# Nanobody substitutions against a Pontibacter STAS/SEC14 protein

The target was a STAS/SEC14 domain-containing protein from Pontibacter, possibly represented here by a single domain. Its binding site spanned helices, strands and loops, mixing aromatic and other nonpolar side chains with charged ones.

Target sequence: MVLSSTPYHHVEYYQPHNVIVSQWYGACSSEEYREALYTFLNFVRSNNVPYAISDRRMLPSISLEDLEWTLDEYLEDFCKLPLKRYAFINSFDPVAEKQIQQLIEREKQLPFPFKIKVFQDLTSAYRWVLEEDEV

Starting nanobody: EVQLVESGGGLVQPGRSLTLSCAASGFTVSGVFMGWYRQAPGKQRELVAAIFGEYTIYADSVKGRFTISRDNAKNSIYLQMNSLRPEDTALYYCAAEVEKPEYDPYWGQGTQVTVSS

Folding the sequences together gives this model.
Amino acid sequence: MVLSSTPYHHVEYYQPHNVIVSQWYGACSSEEYREALYTFLNFVRSNNVPYAISDRRMLPSISLEDLEWTLDEYLEDFCKLPLKRYAFINSFDPVAEKQIQQLIEREKQLPFPFKIKVFQDLTSAYRWVLEEDEV
Amino acid sequence: EVQLVESGGGLVQPGRSLTLSCAASGFTVSGVFMGWYRQAPGKQRELVAAIFGEYTIYADSVKGRFTISRDNAKNSIYLQMNSLRPEDTALYYCAAEVEKPEYDPYWGQGTQVTVSS
Repeated sequence: MVLSSTPYHHVEYYQPHNVIVSQWYGACSSEEYREALYTFLNFVRSNNVPYAISDRRMLPSISLEDLEWTLDEYLEDFCKLPLKRYAFINSFDPVAEKQIQQLIEREKQLPFPFKIKVFQDLTSAYRWVLEEDEV
Repeated sequence: EVQLVESGGGLVQPGRSLTLSCAASGFTVSGVFMGWYRQAPGKQRELVAAIFGEYTIYADSVKGRFTISRDNAKNSIYLQMNSLRPEDTALYYCAAEVEKPEYDPYWGQGTQVTVSS
């Protein structure tokens, strides 16, 4: 089920596996970036989605203002989501990759109720988010 | 049946150019994440360039020298390689993420590019 599709962002929910996949395809305005993040957040929260993948391979670097907003405001809501596993896929752009590293470092300072892991490809990320929990 | 067929590789001198082609069948290349990867002997396969929708991205080592493009009418992607260097020597692969939701890529057989004096 396609939840959102724009020239820069595609969000799809795969109901049989309860996984949401968010894919980025280039730059967008600050308003578009922030709206896309809250569209994802609102769907996960409203539907109690356990697994999510953020595919940032084609995401260029964002502005300093948007990075600070993400770190200082968005992550506060993000850490409260009912996720079990969340996968980042690193950007191919080196500057954007460094921004992802900053996000991960800030996330380590928050009490997350779910697991976060970084991947280089969608195949590995998809397999990991669907791994069975140890009993 | 999904197939990817690379062509255009060869032996060239440093500073010269090559164009690689990847002809796709069994799917439409528009709206599919596609890329060029390369693998040199004894090294891991690495991304060279990727295209999805209207956006392209490049490895740092090839920025400004290589250009990926898509021709929807020919159902193909291309890699224009300019100012070739000996370190560009590798087997070049075309890849496409056709299947969902698993996103396992299809790979071509590869085309060899050798840059030497």

Every structure was predicted and every binding outcome inferred from those predictions; nothing was measured. Residues are numbered sequentially along each chain, not by an antibody scheme.

Initially, the nanobody's CDR1 and CDR2 loops covered a patch formed by target loop residues Y25, G26, R57, M58 and F92. CDR3 reached target strand residue Y14 and helix residues L122, T123 and Y126. Each mutant was built on and compared with the incumbent, the best design so far.

## Y to L at position 55, I to L at 57, P to L at 101

Three binder residues became leucine. In CDR2, Y55 had rested on target Y25, G26 and M58, and I57 on target M58 and F92. In CDR3, P101 had met target Y14 and Y126.

The mutant was far less likely to bind, by the model, and was dropped. It had no reliable pose, so contacts could not explain the loss.

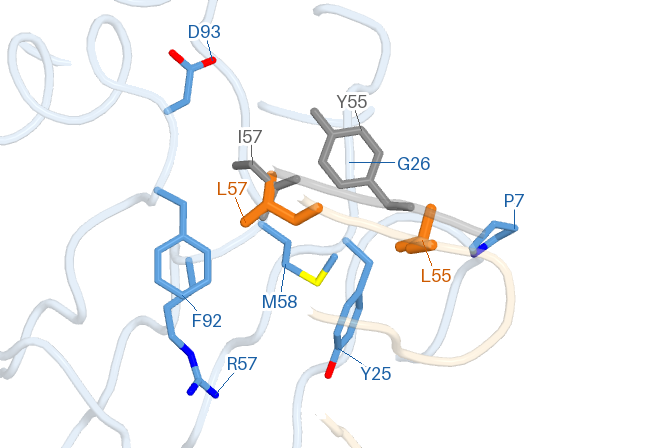
Binder Y to L at position 55 and I to L at 57, with old side chains gray, new ones orange, and target residues including Y25, M58 and F92 blue. Throughout, dashed lines are the polar contacts of just the one model drawn; the text follows the consensus of the predictions, so the two can differ.

## Y to A at position 55, Y to F at 103

Binder Y55 gave up the ring lying against target Y25, G26 and M58. Binder Y103, which had hydrogen-bonded to target Y14 and packed against Y14, V21 and L122, lost its hydroxyl.

This pair outperformed the start in silico and became the incumbent. A55 touched only target Y25. F103 lost the bond to Y14 but kept its packing and a backbone hydrogen bond to target T123. The lost contacts seemed dispensable, although neither substitution could be credited alone.

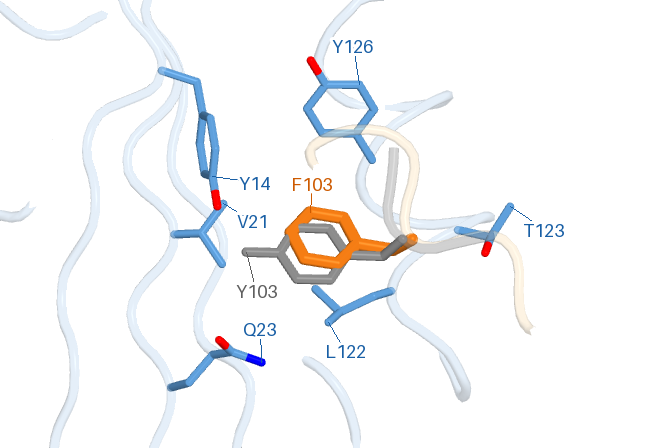
Binder Y to F at position 103, among target Y14, V21, L122 and T123.

## F to W at position 33, T to R at 56, K to N at 100

Binder F33, in CDR1, had packed against target R57, M58 and F92. Binder T56 and K100 had only grazed target M58 and Y14, respectively.

The substitutions were predicted to impair binding severely and were discarded. W33 kept the same partners, but R56 and N100 found no stable ones. CDR3 lost packing at P101 and F103, and its E99 approached the like-charged target E12. The larger indole may have displaced the binder, though any of the three changes could have contributed.

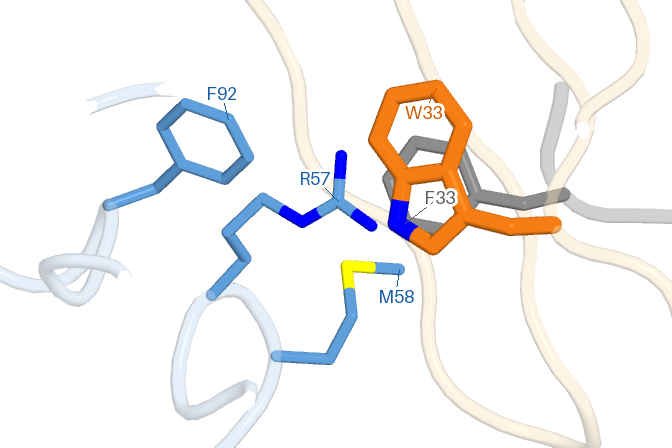
Binder F to W at position 33, against target R57, M58 and F92.

## F to G at position 33, I to E at 57

Binder F33 and I57 had shared target M58 and F92, with F33 also reaching target R57 and I57 reaching target D93.

In silico, the mutant greatly underperformed the incumbent, which stayed. No dependable pose emerged. Removing a ring and putting a carboxylate near nonpolar side chains and an aspartate could both have been costly.

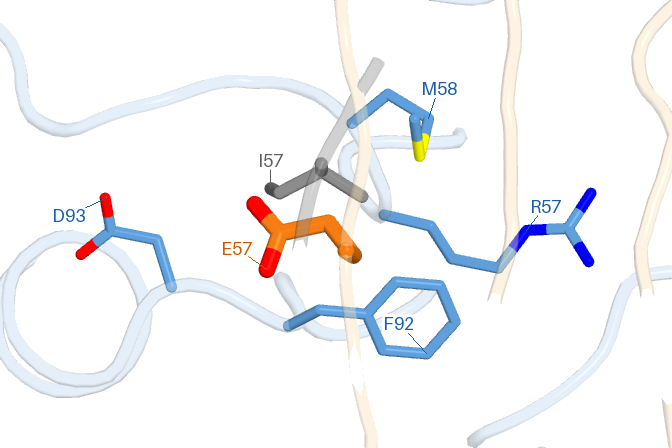
Binder I to E at position 57, with target R57, M58, F92 and D93.

## F to W at position 52, P to T at 105

In CDR2, F52 had lain against target Q23, Y25 and M58, while P105 in CDR3 had brushed target T123.

The model rated this mutant less likely to bind, and it was set aside. T105 hydrogen-bonded to T123, but W52 lost M58. Binder P101 also lost its packing, and binder D104 its salt bridge to target R127. Extra bulk at 52 possibly shifted the interface.

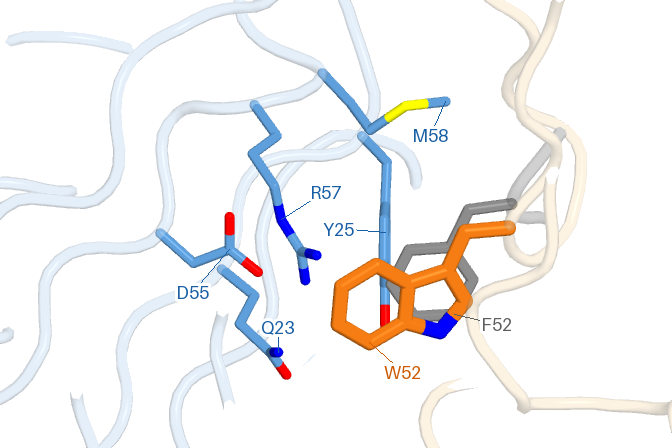
Binder F to W at position 52, near target Q23, Y25 and M58.

## F to M at position 33, P to A at 101, E to Y at 102

Binder F33 had spanned target R57, M58 and F92. In CDR3, P101 had leaned on target Y14 and Y126, and E102 had skimmed target T123 and Y126.

Predicted binding was strongly impaired, so the incumbent remained. A101 retained Y14 and made a backbone hydrogen bond to Y126, and Y102 reached target H17. However, M33 lost F92, and binder F52 lost target Q23. Flexible methionine was perhaps a poor replacement for a flat ring.

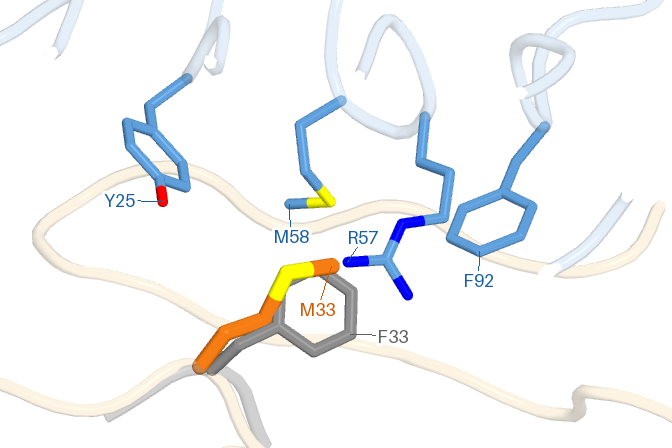
Binder F to M at position 33, with target Y25, R57, M58 and F92.

## F to R at position 33, D to I at 104

Arginine replaced the binder ring facing target R57, M58 and F92. Isoleucine replaced binder D104, which had hydrogen-bonded to target T123 and formed a salt bridge with target R127.

This combination underperformed by a wide margin in silico and was rejected. The model could not place it with confidence. Repulsion between the new arginine and target R57 was one plausible cause.

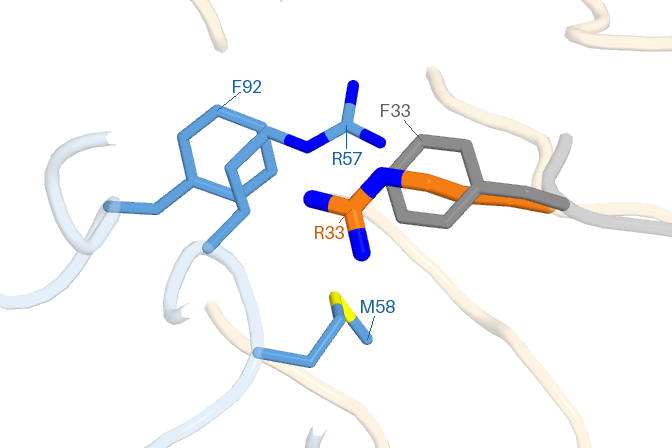
Binder F to R at position 33, with target R57, M58 and F92.

## D to E at position 104

Binder D104, the partner of target T123 and R127, was lengthened by one methylene group.

The substitution was predicted to improve binding and was carried forward. Yet E104 lost both the hydrogen bond and the salt bridge, and scarcely reached T123. The contacts did not explain the gain, but suggested that the salt bridge was unnecessary.

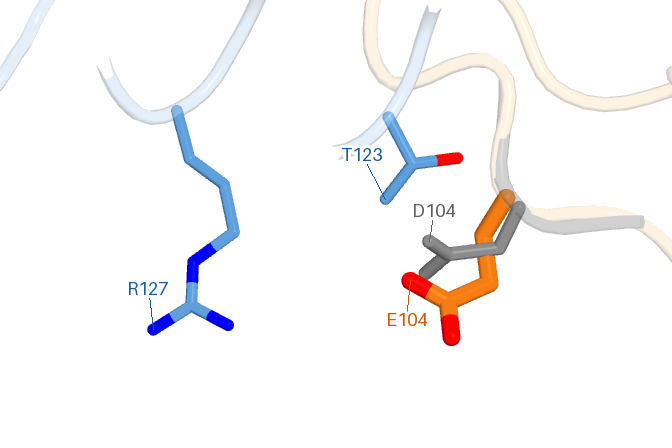
Binder D to E at position 104, with target T123 and R127.

## F to S at position 52, G to R at 53

Binder F52 had covered target Q23, Y25 and M58, whereas its neighbor G53 had made no lasting contact.

By the model, the mutant was more likely to bind, and it became the incumbent. S52 still touched Y25 and M58. R53 hydrogen-bonded to target S5, H10 and the T6 backbone, and lay against H10 and Y25. Binder A50 gained packing on target M58 and F92, and binder K63 a salt bridge to target D93. Shrinking one residue may have let CDR2 settle while the long arginine reached polar strand residues, but their effects were not separated.

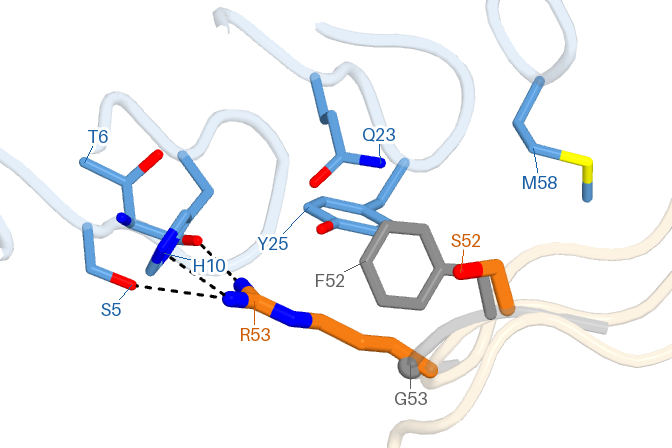
Binder G to R at position 53 and F to S at 52, near target S5, T6, H10, Y25 and M58.

## A to F at position 55

Binder A55, by then touching target Y25 and M58, received a phenyl ring.

The mutant underperformed in silico, and alanine stayed. F55 added contact with target G26, but binder A50 lost M58, and binder R53 lost its bond to target S5 and its packing on H10. The ring apparently gained local contact at its neighbors' expense.

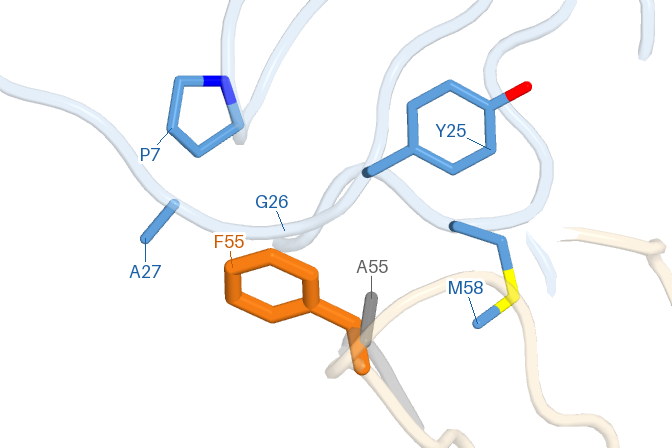
Binder A to F at position 55, beside target Y25, G26 and M58.

## A to W at position 55

The same binder alanine, against target Y25 and M58, became tryptophan.

This change was predicted to impair binding and was not kept. W55 packed against target Y25 and G26 and hydrogen-bonded to the Y25 backbone. Binder A50 lost target M58 and F92, and binder K63 its salt bridge. Again, bulk here seemed to disturb the surrounding fit.

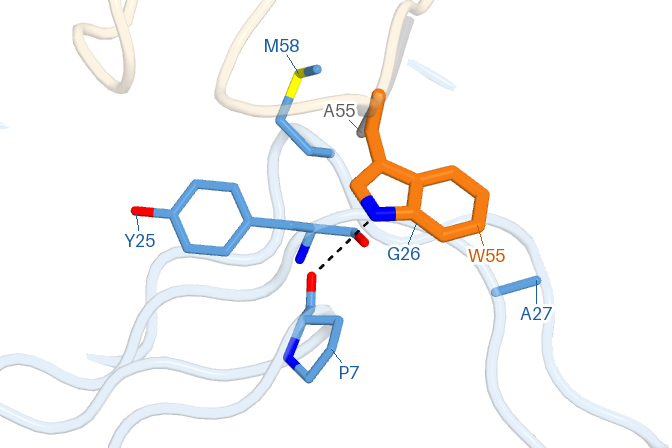
Binder A to W at position 55, beside target Y25, G26 and M58.

## E to Y at position 97, F to M at 103

In CDR3, E97 had formed a salt bridge with target R57. Binder F103 had rested on target Y14, V21 and L122, with a backbone hydrogen bond to T123.

Binding became far less likely, by the model, and the incumbent held. With no trustworthy pose, the cause remained uncertain; losing the charge pair, the ring or both could have mattered.

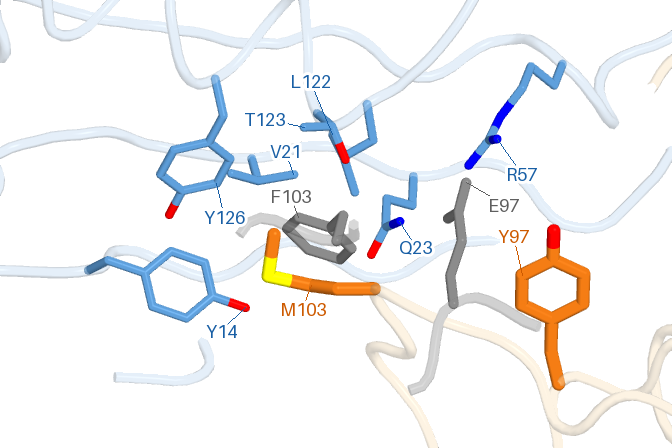
Binder F to M at position 103 and E to Y at 97, with target Y14, V21, R57 and L122.

## E to F at position 99, E to H at 104, P to L at 105

Binder E99 had lacked a consistent partner. Binder E104 had come to rest against target T123, which P105 touched lightly.

The mutant outperformed the incumbent in silico and replaced it. F99 packed against target Y14 and Y126, while H104 and L105 made backbone hydrogen bonds to T123. Binder E97 gained packing and a hydrogen bond at target L122, although it neared the like-charged D121. Binder D60, K63 and K100 lost contacts with target P94, D93 and Y14, respectively. Together, the aromatic packing and new hydrogen bonds probably outweighed those costs.

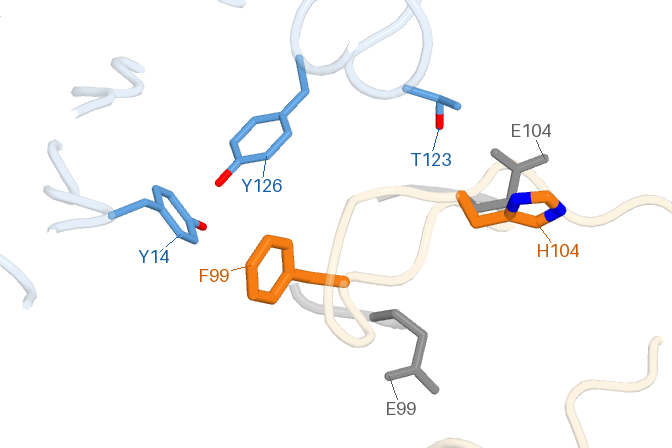
Binder E to H at position 104 and E to F at 99, with target Y14, T123 and Y126.

## F to V at position 33, F to S at 99

Two binder rings were removed: F33 from target R57, M58 and F92, and F99 from target Y14 and Y126.

The model judged binding less likely, so both rings were retained. V33 reached only R57, S99 hardly met Y14, and binder E102 lost target Y126. The smaller side chains presumably covered both patches less well.

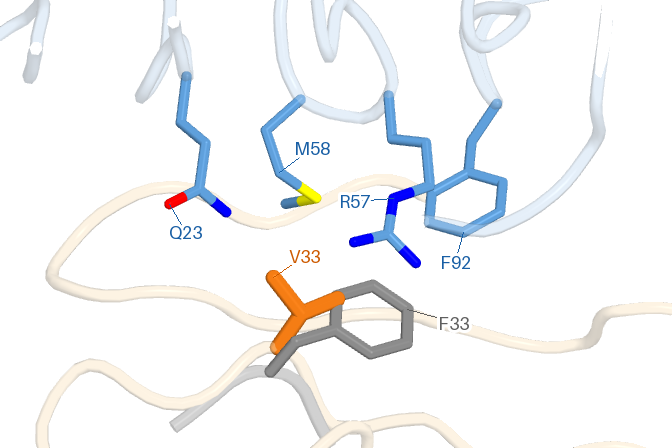
Binder F to V at position 33, with target Q23, R57, M58 and F92.

## R to Y at position 53, E to N at 97

Binder R53 had hydrogen-bonded to target H10 and packed against H10 and Y25. Binder E97 had paired with target R57 and hydrogen-bonded to target L122 and T123.

A large impairment of binding was predicted, and the mutant was dropped. Y53 kept only Y25. N97 hydrogen-bonded to R57 and T123 but could not form a salt bridge, and binder A50 and S52 lost packing. Either charged residue's removal might have loosened the interface.

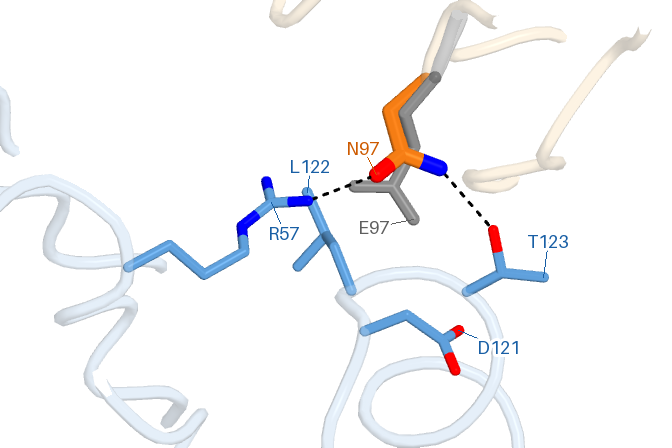
Binder E to N at position 97, among target R57, D121, L122 and T123.

## R to Y at position 53, A to I at 55

Within CDR2, R53 had engaged target H10 and Y25, and A55 had touched target Y25 and M58.

This pair underperformed heavily in silico, leaving the incumbent unchanged. Y53 again lost H10. I55 added target G26, while binder A50 lost target F92. Both mutants carrying Y53 fared poorly, which pointed to a role for arginine, though neither isolated it.

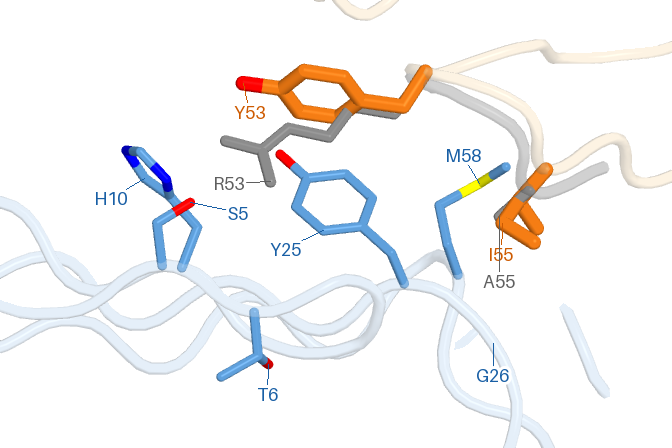
Binder R to Y at position 53 and A to I at 55, near target H10, Y25, G26 and M58.

## The final design

The best design was the incumbent established by the substitutions at 99, 104 and 105. It differed from the start by carrying S52, R53, A55, F99, F103, H104 and L105. By the model, it was far more likely to bind than the start, and its interface was predicted with confidence.

Final sequence: EVQLVESGGGLVQPGRSLTLSCAASGFTVSGVFMGWYRQAPGKQRELVAAISREATIYADSVKGRFTISRDNAKNSIYLQMNSLRPEDTALYYCAAEVFKPEFHLYWGQGTQVTVSS

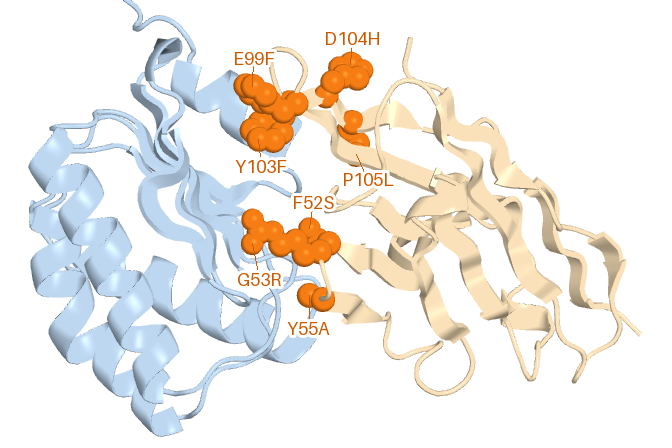
The whole final complex, with the target pale blue, the binder pale orange, and side chains that differ from the start as orange spheres.

## What the predictions favored

At the target's R57, M58 and F92 patch, the predictions favored binder F33, supported by nonpolar L47, A50 and I57, with acidic E97 pairing with the target arginine. Every mutant replacing binder F33, I57 or E97 underperformed, although each carried other substitutions too.

Near target Y25, they favored small side chains at binder positions 52 and 55, around an arginine at 53 that reached target H10. Along target Y14, L122 and Y126, they favored phenylalanines at binder positions 99 and 103, with 104 and 105 making backbone hydrogen bonds to target T123.

The clearest thing to avoid was a large aromatic residue at binder position 55, where single substitutions added local contacts but cost others nearby. Combined substitutions also argued against removing the ring at 33 or the charges at 53 and 97.